# Side-chain changes in a minibinder against a Bacillota HNH domain-containing protein

The target was an HNH domain-containing protein from Bacillota.

Target sequence: MPIKKYCSYTGCRVLLDEDVKYCDKHQKQTRDHKASRDREYKRNRNDHKEQDFYRGQAWVNTRDGSMSYYFGIDIFEYYTTGMIVEAATVHHIVPIKEDWSKRYDSNNLIPLTEKSHQYIHNEYGKGNKKQMQDILFEMKIKFFMDYRVGVQKTFETL

Starting binder: MEEKKDASIDEQIEQIERYIEKQIRKFRKRSKKKGKKGNFKADEIVLAALYQMLNFLKEKREQ

Computed backbone of the complex, before any changes:
């Protein structure tokens, strides 16, 4: 006679064959809980990856290069108000969570004050992300035309 | 109206002059500390570009 046992889930009274651990209901529930835990684990590992990136020397060098290229000033403030203020951070125009391959791309980087960074971040959250990104890319092109082409010619045409 | 945040050319000139002074102080500290001297061509290029930006603003004011 085949030996029967209860489903191993606490309080379940469904009788099963000896070599079956969970009834169909609790087998599905156990799989669903594992999938949820796996998604949480993956999300936490991505946060550590991002933290390691920002601490890395490659990022420090890339950030410092962007800062130097733009004279260390907040580019958004300069083209919106004309004010010359020292930048505090370097912003990824396309967030690295959206495109990891652009994390070192100098074309994706712009120096900002914390104030401008918070403003731009808020505009991204309001559904104005594409419009704000277009504005930031246009400012980078304008800065290049205004100050890097002319400055480069001055220093290189000896 | 004084309540606008747009900087005048005079304000921009004053701001860039203060920023240049701040950058010179930073570069002098770096040069003075432990023989970190003469290796900072990027610093010289940044300063020259800031002076050209200053001169551009001063010329614009005169027009």
């Amino acid at each position: 006679m085949p030996i029967k046992k209860y489903c191993s889930y606490t309080g379940c009274r469904v009788l099963l064959d000896e070599d079956v651990k969970y009834c169909d209901k609790h087998q599905k529930q156990t799989r669903d809980h594992k999938a949820s835990r796996d998604r949480e684990y993956k999300r936490n590992r991505n946060d550590h990856k991002e933290q390691d990136f920002y601490r890395g020397q490659a990022w420090v060098n890339t950030r410092d290069g962007s800062m130097s290229y733009y004279f260390g000033i907040d580019i958004f403030e300069y083209y919106t108000t004309g004010m010359i203020v020292e930048a505090a951070t370097v912003h990824h125009i396309v967030p690295i969570k959206e495109d990891w391959s652009k994390r070192y791309d100098s074309n994706n980087l712009i120096p900002l004050t914390e104030k401008s960074h918070q403003y731009i971040h808020n505009e991204y959250g309001k559904g104005n992300k594409k419009q704000m990104q277009d504005i930031l890319f246009e400012m980078k092109i304008k800065f290049f035309m205004d100050y890097r082409v002319g400055v480069q010619k001055t220093f290189e045409t000896l | 109206m004084e309540e606008k945040k747009d900087a005048s050319i005079d304000e921009q000139i004053e701001q860039i002059e203060r920023y240049i002074e701040k950058q010179i102080r930073k570069f002098r500290k770096r040069s003075k500390k432990k023989g970190k001297k003469g290796n900072f061509k990027a610093d010289e290029i940044v300063l020259a570009a800031l002076y050209q930006m200053l001169n551009f603003l001063k010329e614009k004011r005169e027009q």

Every structure here was computed, and every effect on binding was judged from a prediction of the interface rather than measured.

## Step 1: A7→L

Leucine replaced A7, in the binder's N-terminal loop. The starting design could not be placed reliably on the target, so the alanine had no identifiable partners. Computed binding went down, and the starting design remained the baseline. The variant's placement was also uncertain, leaving no contacts to explain the drop.

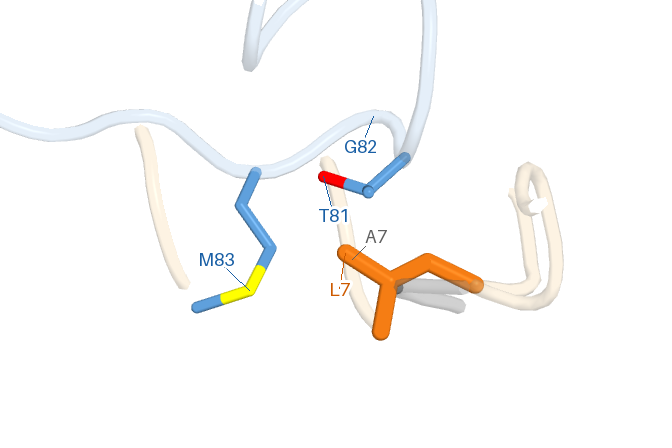
A7→L near target T81, G82 and M83, with the old side chain in gray, the new one in orange and target residues in blue. Each close-up shows one of several predicted models, with close polar atoms joined by dashes; the text follows the consensus of the predictions, so the two can differ.

## Step 2: A49→D

A49 in the binder's second helix, likewise without identifiable partners, became aspartate. The change was predicted to be highly beneficial and gave a new baseline. The binder now had a well-defined position, with D49 against target F71 and in a salt bridge with target R148. That charge pairing probably helped to settle the helix in one orientation.

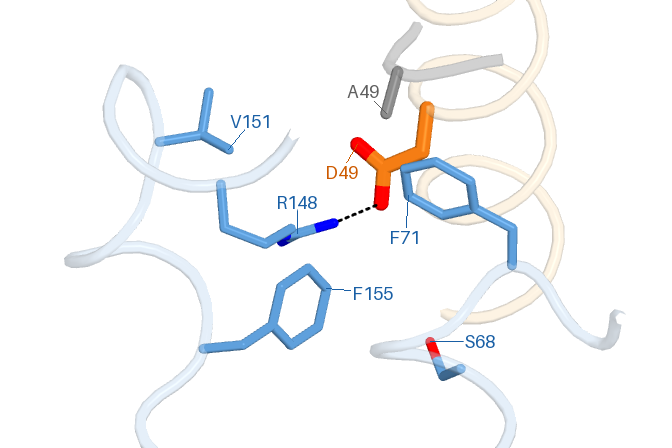
A49→D with target S68, F71 and R148.

## Step 3: I16→E

Binder I16, in the first helix, rested against target I84 and was changed to glutamate. This was computed to be strongly unfavorable, so I16 stayed. The model no longer found a dependable binding mode, plausibly because a carboxylate is costly to strip of water and gains little beside a hydrocarbon side chain.

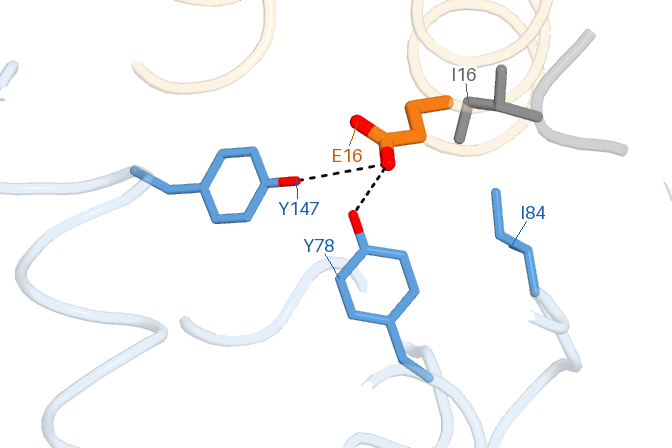
I16→E with target Y78, I84 and Y147.

## Step 4: Q15→V

Valine took the place of Q15, a first-helix residue that touched target M83 and I84 and hydrogen-bonded to the latter's backbone. Computed binding fell sharply, and the change was dropped. The complex became poorly defined. Valine branches close to the backbone and is a relatively poor helix former, either of which may have disturbed the fit.

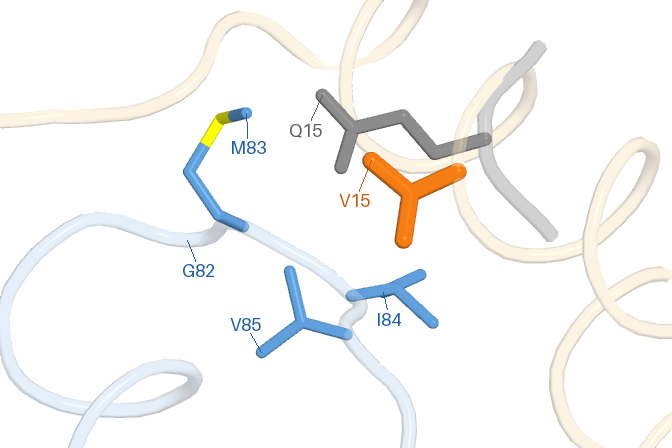
Q15→V, overlaid on the earlier design's pose, with target G82, M83, I84 and V85.

## Step 5: D49→L

Binder D49, which lay against target F71 and paired with target R148, became leucine. The prediction was that this would be very damaging, and aspartate was retained. No trustworthy placement remained. Leucine is roughly aspartate's shape but, like the original alanine, is nonpolar, suggesting that charge or polarity mattered more here than filling space.

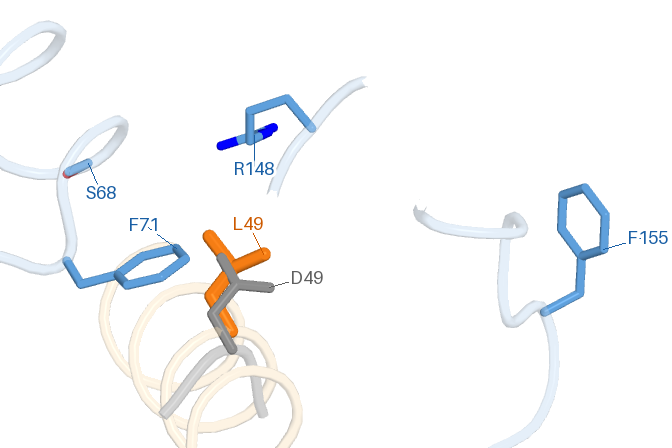
D49→L with target F71, R148 and F155.

## Step 6: Q15→F

Binder Q15, still touching target M83 and I84 and bonded to the I84 backbone, was exchanged for phenylalanine. The result was computed to be highly unfavorable, leaving the baseline as it was. The binder again lacked a settled position. Despite the hydrophobic neighbors, there may have been too little room for a rigid ring.

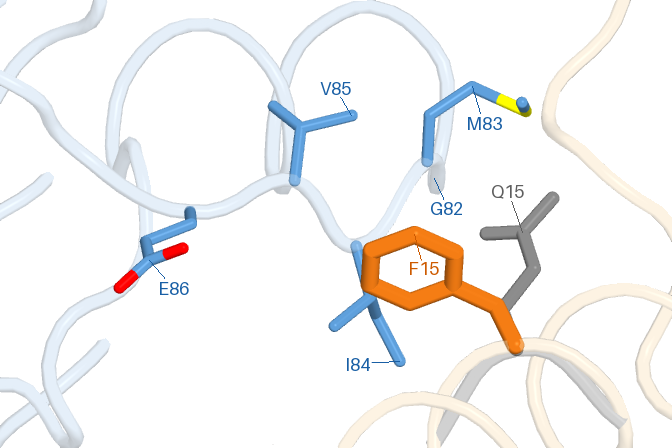
Q15→F, overlaid on the earlier design's pose, with target M83, I84 and E86.

## Step 7: E3→F

E3, in the binder's N-terminal loop, had no consistent contact with the target and was changed to phenylalanine. Computed binding went up, and F3 joined the baseline.

The ring nestled against target Y79, E138, M139 and K142, probably anchoring the loop on aromatic and aliphatic surface. Nearby, binder M1 reached target E138, binder E2 formed a salt bridge with target K142, and binder K5 met target Y78. In exchange, binder A7 left target G82, and binder Q12 and Q15 lost their hydrogen bonds to the target backbone at G82 and I84, respectively.

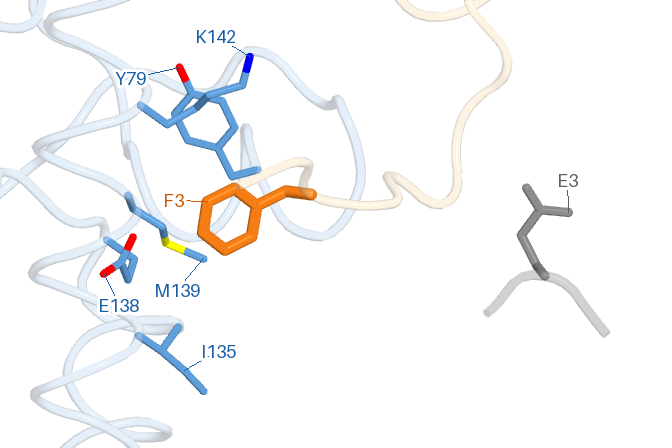
E3→F, with the old binder overlaid on the new pose, among target Y79, I135, E138, M139 and K142.

## Step 8: M53→L

Leucine replaced M53, which reached from the binder's second helix to target F71, I73, Y78 and Y147. It was predicted to be severely deleterious and was not kept. The binding mode became uncertain. Since both residues are hydrophobic, shape was the likely cause: slender, flexible methionine can bend between aromatic rings where a forked side chain may not fit.

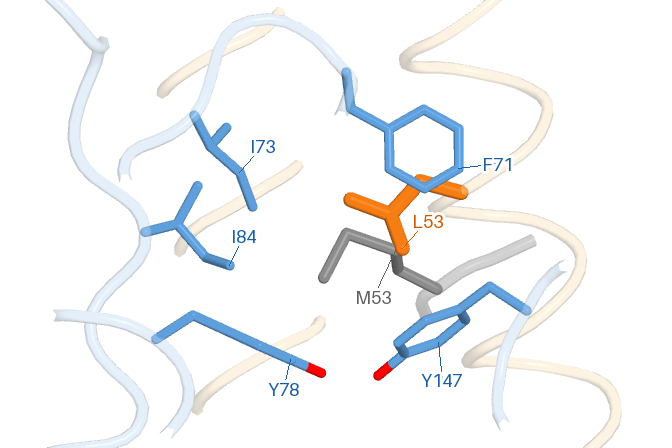
M53→L with target F71, I73, Y78, I84 and Y147.

## Step 9: A7→L

On the baseline carrying F3 and D49, binder A7 shared a backbone hydrogen bond with target T81. Changing it to leucine lowered computed binding, so alanine stayed.

L7 kept that bond and added packing against target G82 and M83. Binder K5 gained contact with target T81, while binder D6 traded a backbone hydrogen bond with target T80 for one with T81. The loop may have shifted at some cost, but the contacts alone did not explain the decline.

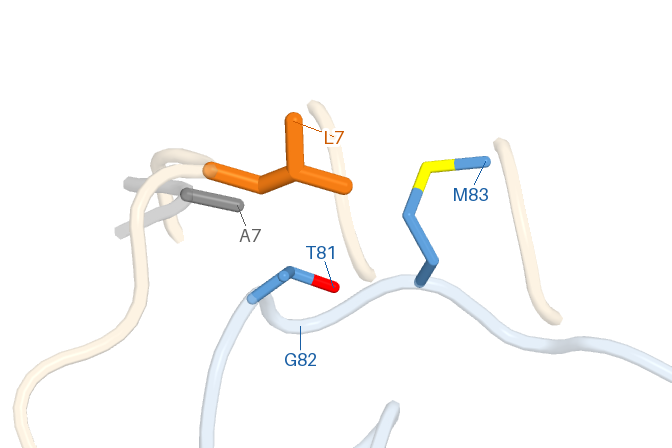
A7→L with target T81, G82 and M83.

## Step 10: K26→H

K26, in the binder's first helix, formed a salt bridge with target E86 and was replaced by histidine. Computed binding dropped steeply, and the lysine was kept. H26 found no lasting partner, although binder Q15 regained contact with target I84. Being shorter and mostly uncharged at neutral pH, histidine probably could not sustain the ion pair.

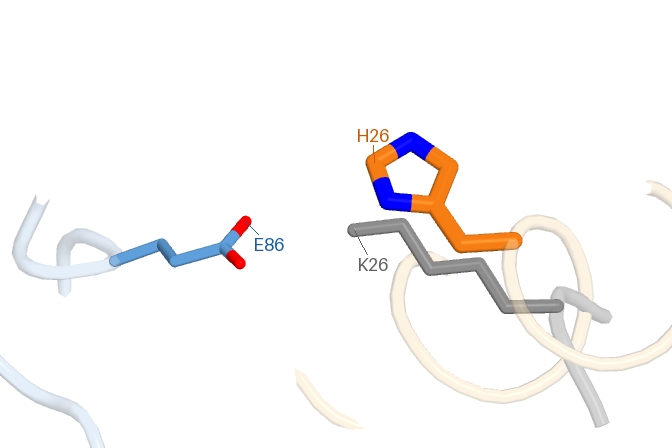
K26→H with target E86.

## Step 11: K5→H

Histidine replaced K5, a binder loop residue lying along target Y78, Y79 and G82. This was predicted to be strongly damaging and was discarded.

H5 touched target T81 and G82, leaving both tyrosines. Binder E2 lost its salt bridge to target K142, and binder D6 and Q52 lost hydrogen bonds to the target backbone at T80 and Y147. Binder A7 gained contact with target G82, and binder Q15 gained packing and a hydrogen bond with target I84. The ring may have forced a less suitable arrangement extending beyond the loop.

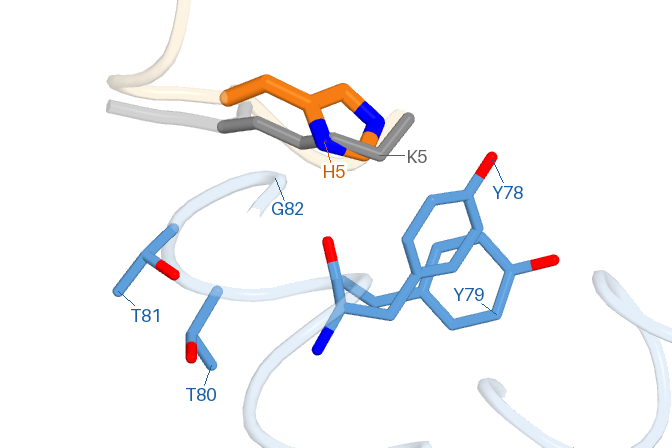
K5→H with target Y78, Y79, T81 and G82.

## Step 12: L57→S

L57, in the binder's second helix, only grazed target Y78 and Y147. Its change to serine was computed to be very unfavorable, so leucine remained. The variant could not be positioned with confidence. Such light contacts hardly accounted for so large an effect; leucine may instead have supported the helix or the binder's own core.

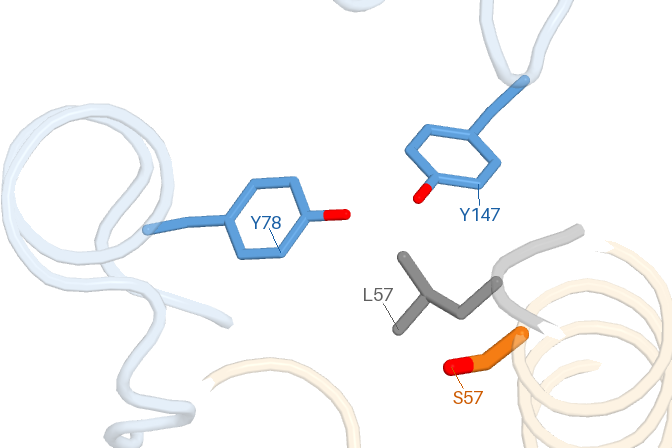
L57→S, overlaid on the earlier design's pose, with target Y78 and Y147.

## Step 13: F3→H

Binder F3, seated against target Y79, E138, M139 and K142, became histidine. The change was predicted to be deleterious, and the baseline kept F3.

H3 merely brushed target T80. Binder M1 came away from target E138, and binder K5 from target Y78 and Y79, while the contacts that binder A7, Q12 and Q15 had lost in step 7 returned. Like the original glutamate, histidine was probably too polar to hold this patch.

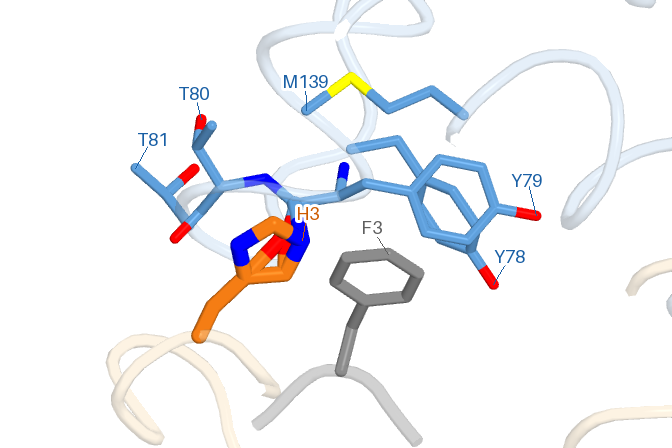
F3→H, with the old binder overlaid on the new pose, near target Y78, Y79, T80 and M139.

## Step 14: Q15→S

Binder Q15, by now touching only target M83, was shortened to serine. This was predicted to be advantageous, and the variant became the baseline.

S15 kept the M83 contact and restored the hydrogen bond to the backbone of target I84, while binder K5 gained a hydrogen bond to target Y78. Taken with valine and phenylalanine, this suggested a tight spot where flexible glutamine could be accommodated but a small residue fitted more easily.

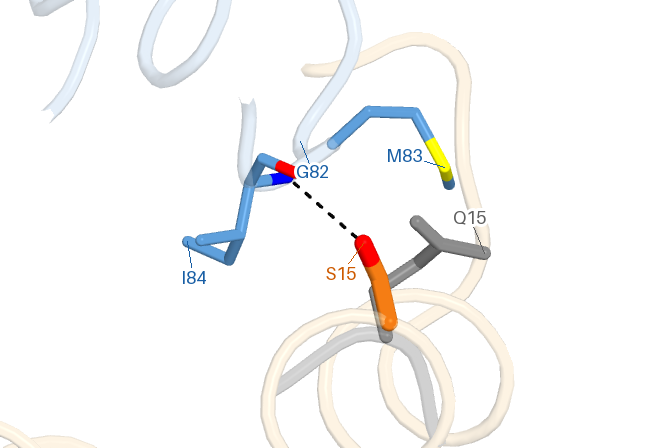
Q15→S with target G82, M83 and I84.

## Step 15: K5→P

Proline replaced binder K5, which touched target Y78, Y79 and G82 and hydrogen-bonded to Y78. The change was predicted to be roughly neutral and was not carried forward.

P5 sat against target T81 and G82. Binder E2 lost its salt bridge to target K142, and binder D6 its packing against target T81. Histidine had made the same contacts as proline with a much poorer result, so leaving the tyrosines could not explain both outcomes. Proline's rigidity may have compensated, or S15 may have made this baseline more forgiving.

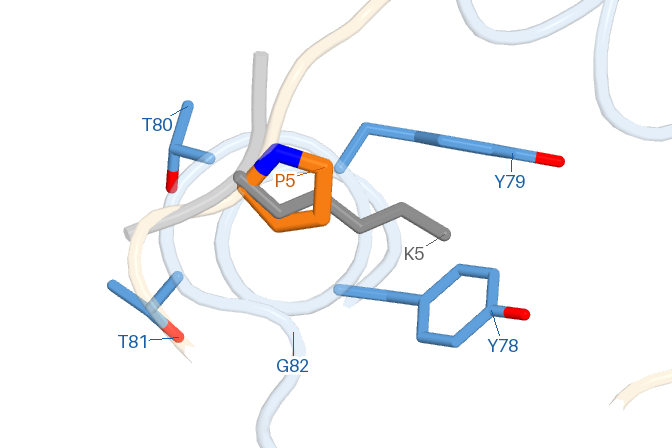
K5→P with target Y78, Y79, T81 and G82.

## Step 16: S15→G

Binder S15, touching target M83 and bonded to the backbone of target I84, was reduced to glycine. Computed binding stayed about level, and serine was retained.

G15 only skimmed target I84. Binder Y19 gained hydrogen bonds to the target backbone at F71 and G72, and binder A7 met target G82. Binder K5 and D6 lost their hydrogen bonds to target Y78 and T80, respectively. Small size thus seemed more important than the hydroxyl, although the new bonds may have offset its loss.

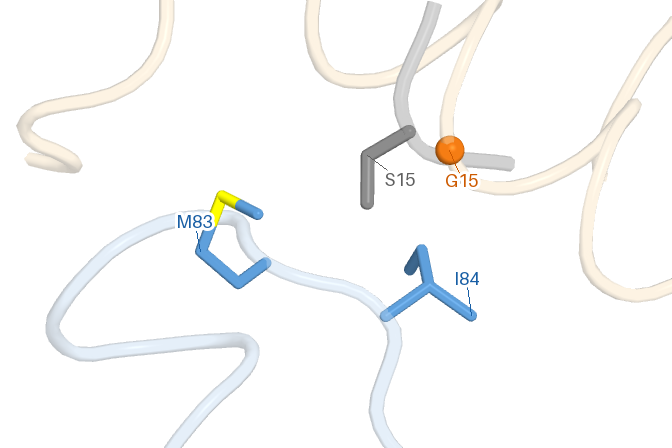
S15→G with target M83 and I84.

## Step 17: A7→L

With S15 in the baseline, leucine replaced binder A7, whose only contact was its backbone hydrogen bond with target T81. The change was computed to be favorable and was kept.

L7 preserved that bond and lay across target T81, G82 and M83. Binder K5 also reached T81, and this time binder D6 kept its bond to target T80. The baseline differed from that of step 9 only by Q15→S, so the smaller residue may have let leucine settle beside target M83 without straining the loop.

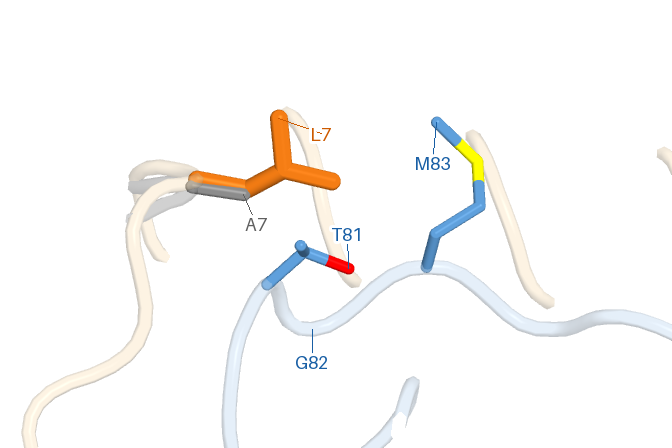
A7→L with target T81, G82 and M83.

## The resulting design and the target's preferences

The best design came from step 17 and combined E3→F, A7→L, Q15→S and A49→D. Its computed binding was far above that of the start, and its interface was predicted with confidence.

Final binder: MEFKKDLSIDEQIESIERYIEKQIRKFRKRSKKKGKKGNFKADEIVLADLYQMLNFLKEKREQ

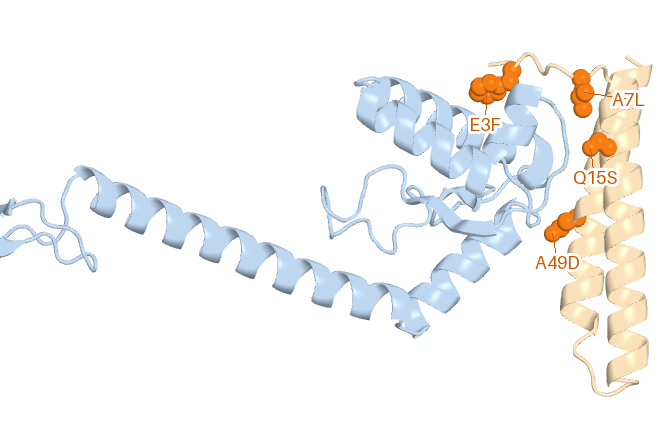
The whole final complex, with the target in pale blue, the binder in pale orange and side chains that differ from the start as orange spheres.

On the binder's second helix, the predictions favored aspartate at 49 beside target F71, flexible methionine at 53 among the target's aromatic rings, and leucine at 57, possibly as structural support. The salt bridge from binder D49 to target R148 was absent from the final interface, so it may not have been aspartate's only contribution.

On the first helix, they favored a small residue at 15 next to target M83 and I84, hydrophobic isoleucine at 16 against target I84, and a long, positive side chain at 26 to reach target E86.

In the N-terminal loop, they favored phenylalanine at 3 against target Y79 and M139, and either lysine or proline at 5. Leucine at 7 was predicted to help only once serine occupied 15, so a rejected change could be worth revisiting after a nearby residue had changed.

The predictions argued against alanine or leucine at binder position 49, leucine at 53, serine at 57, valine or phenylalanine at 15, a negative charge at 16, and histidine at 3, 5 or 26.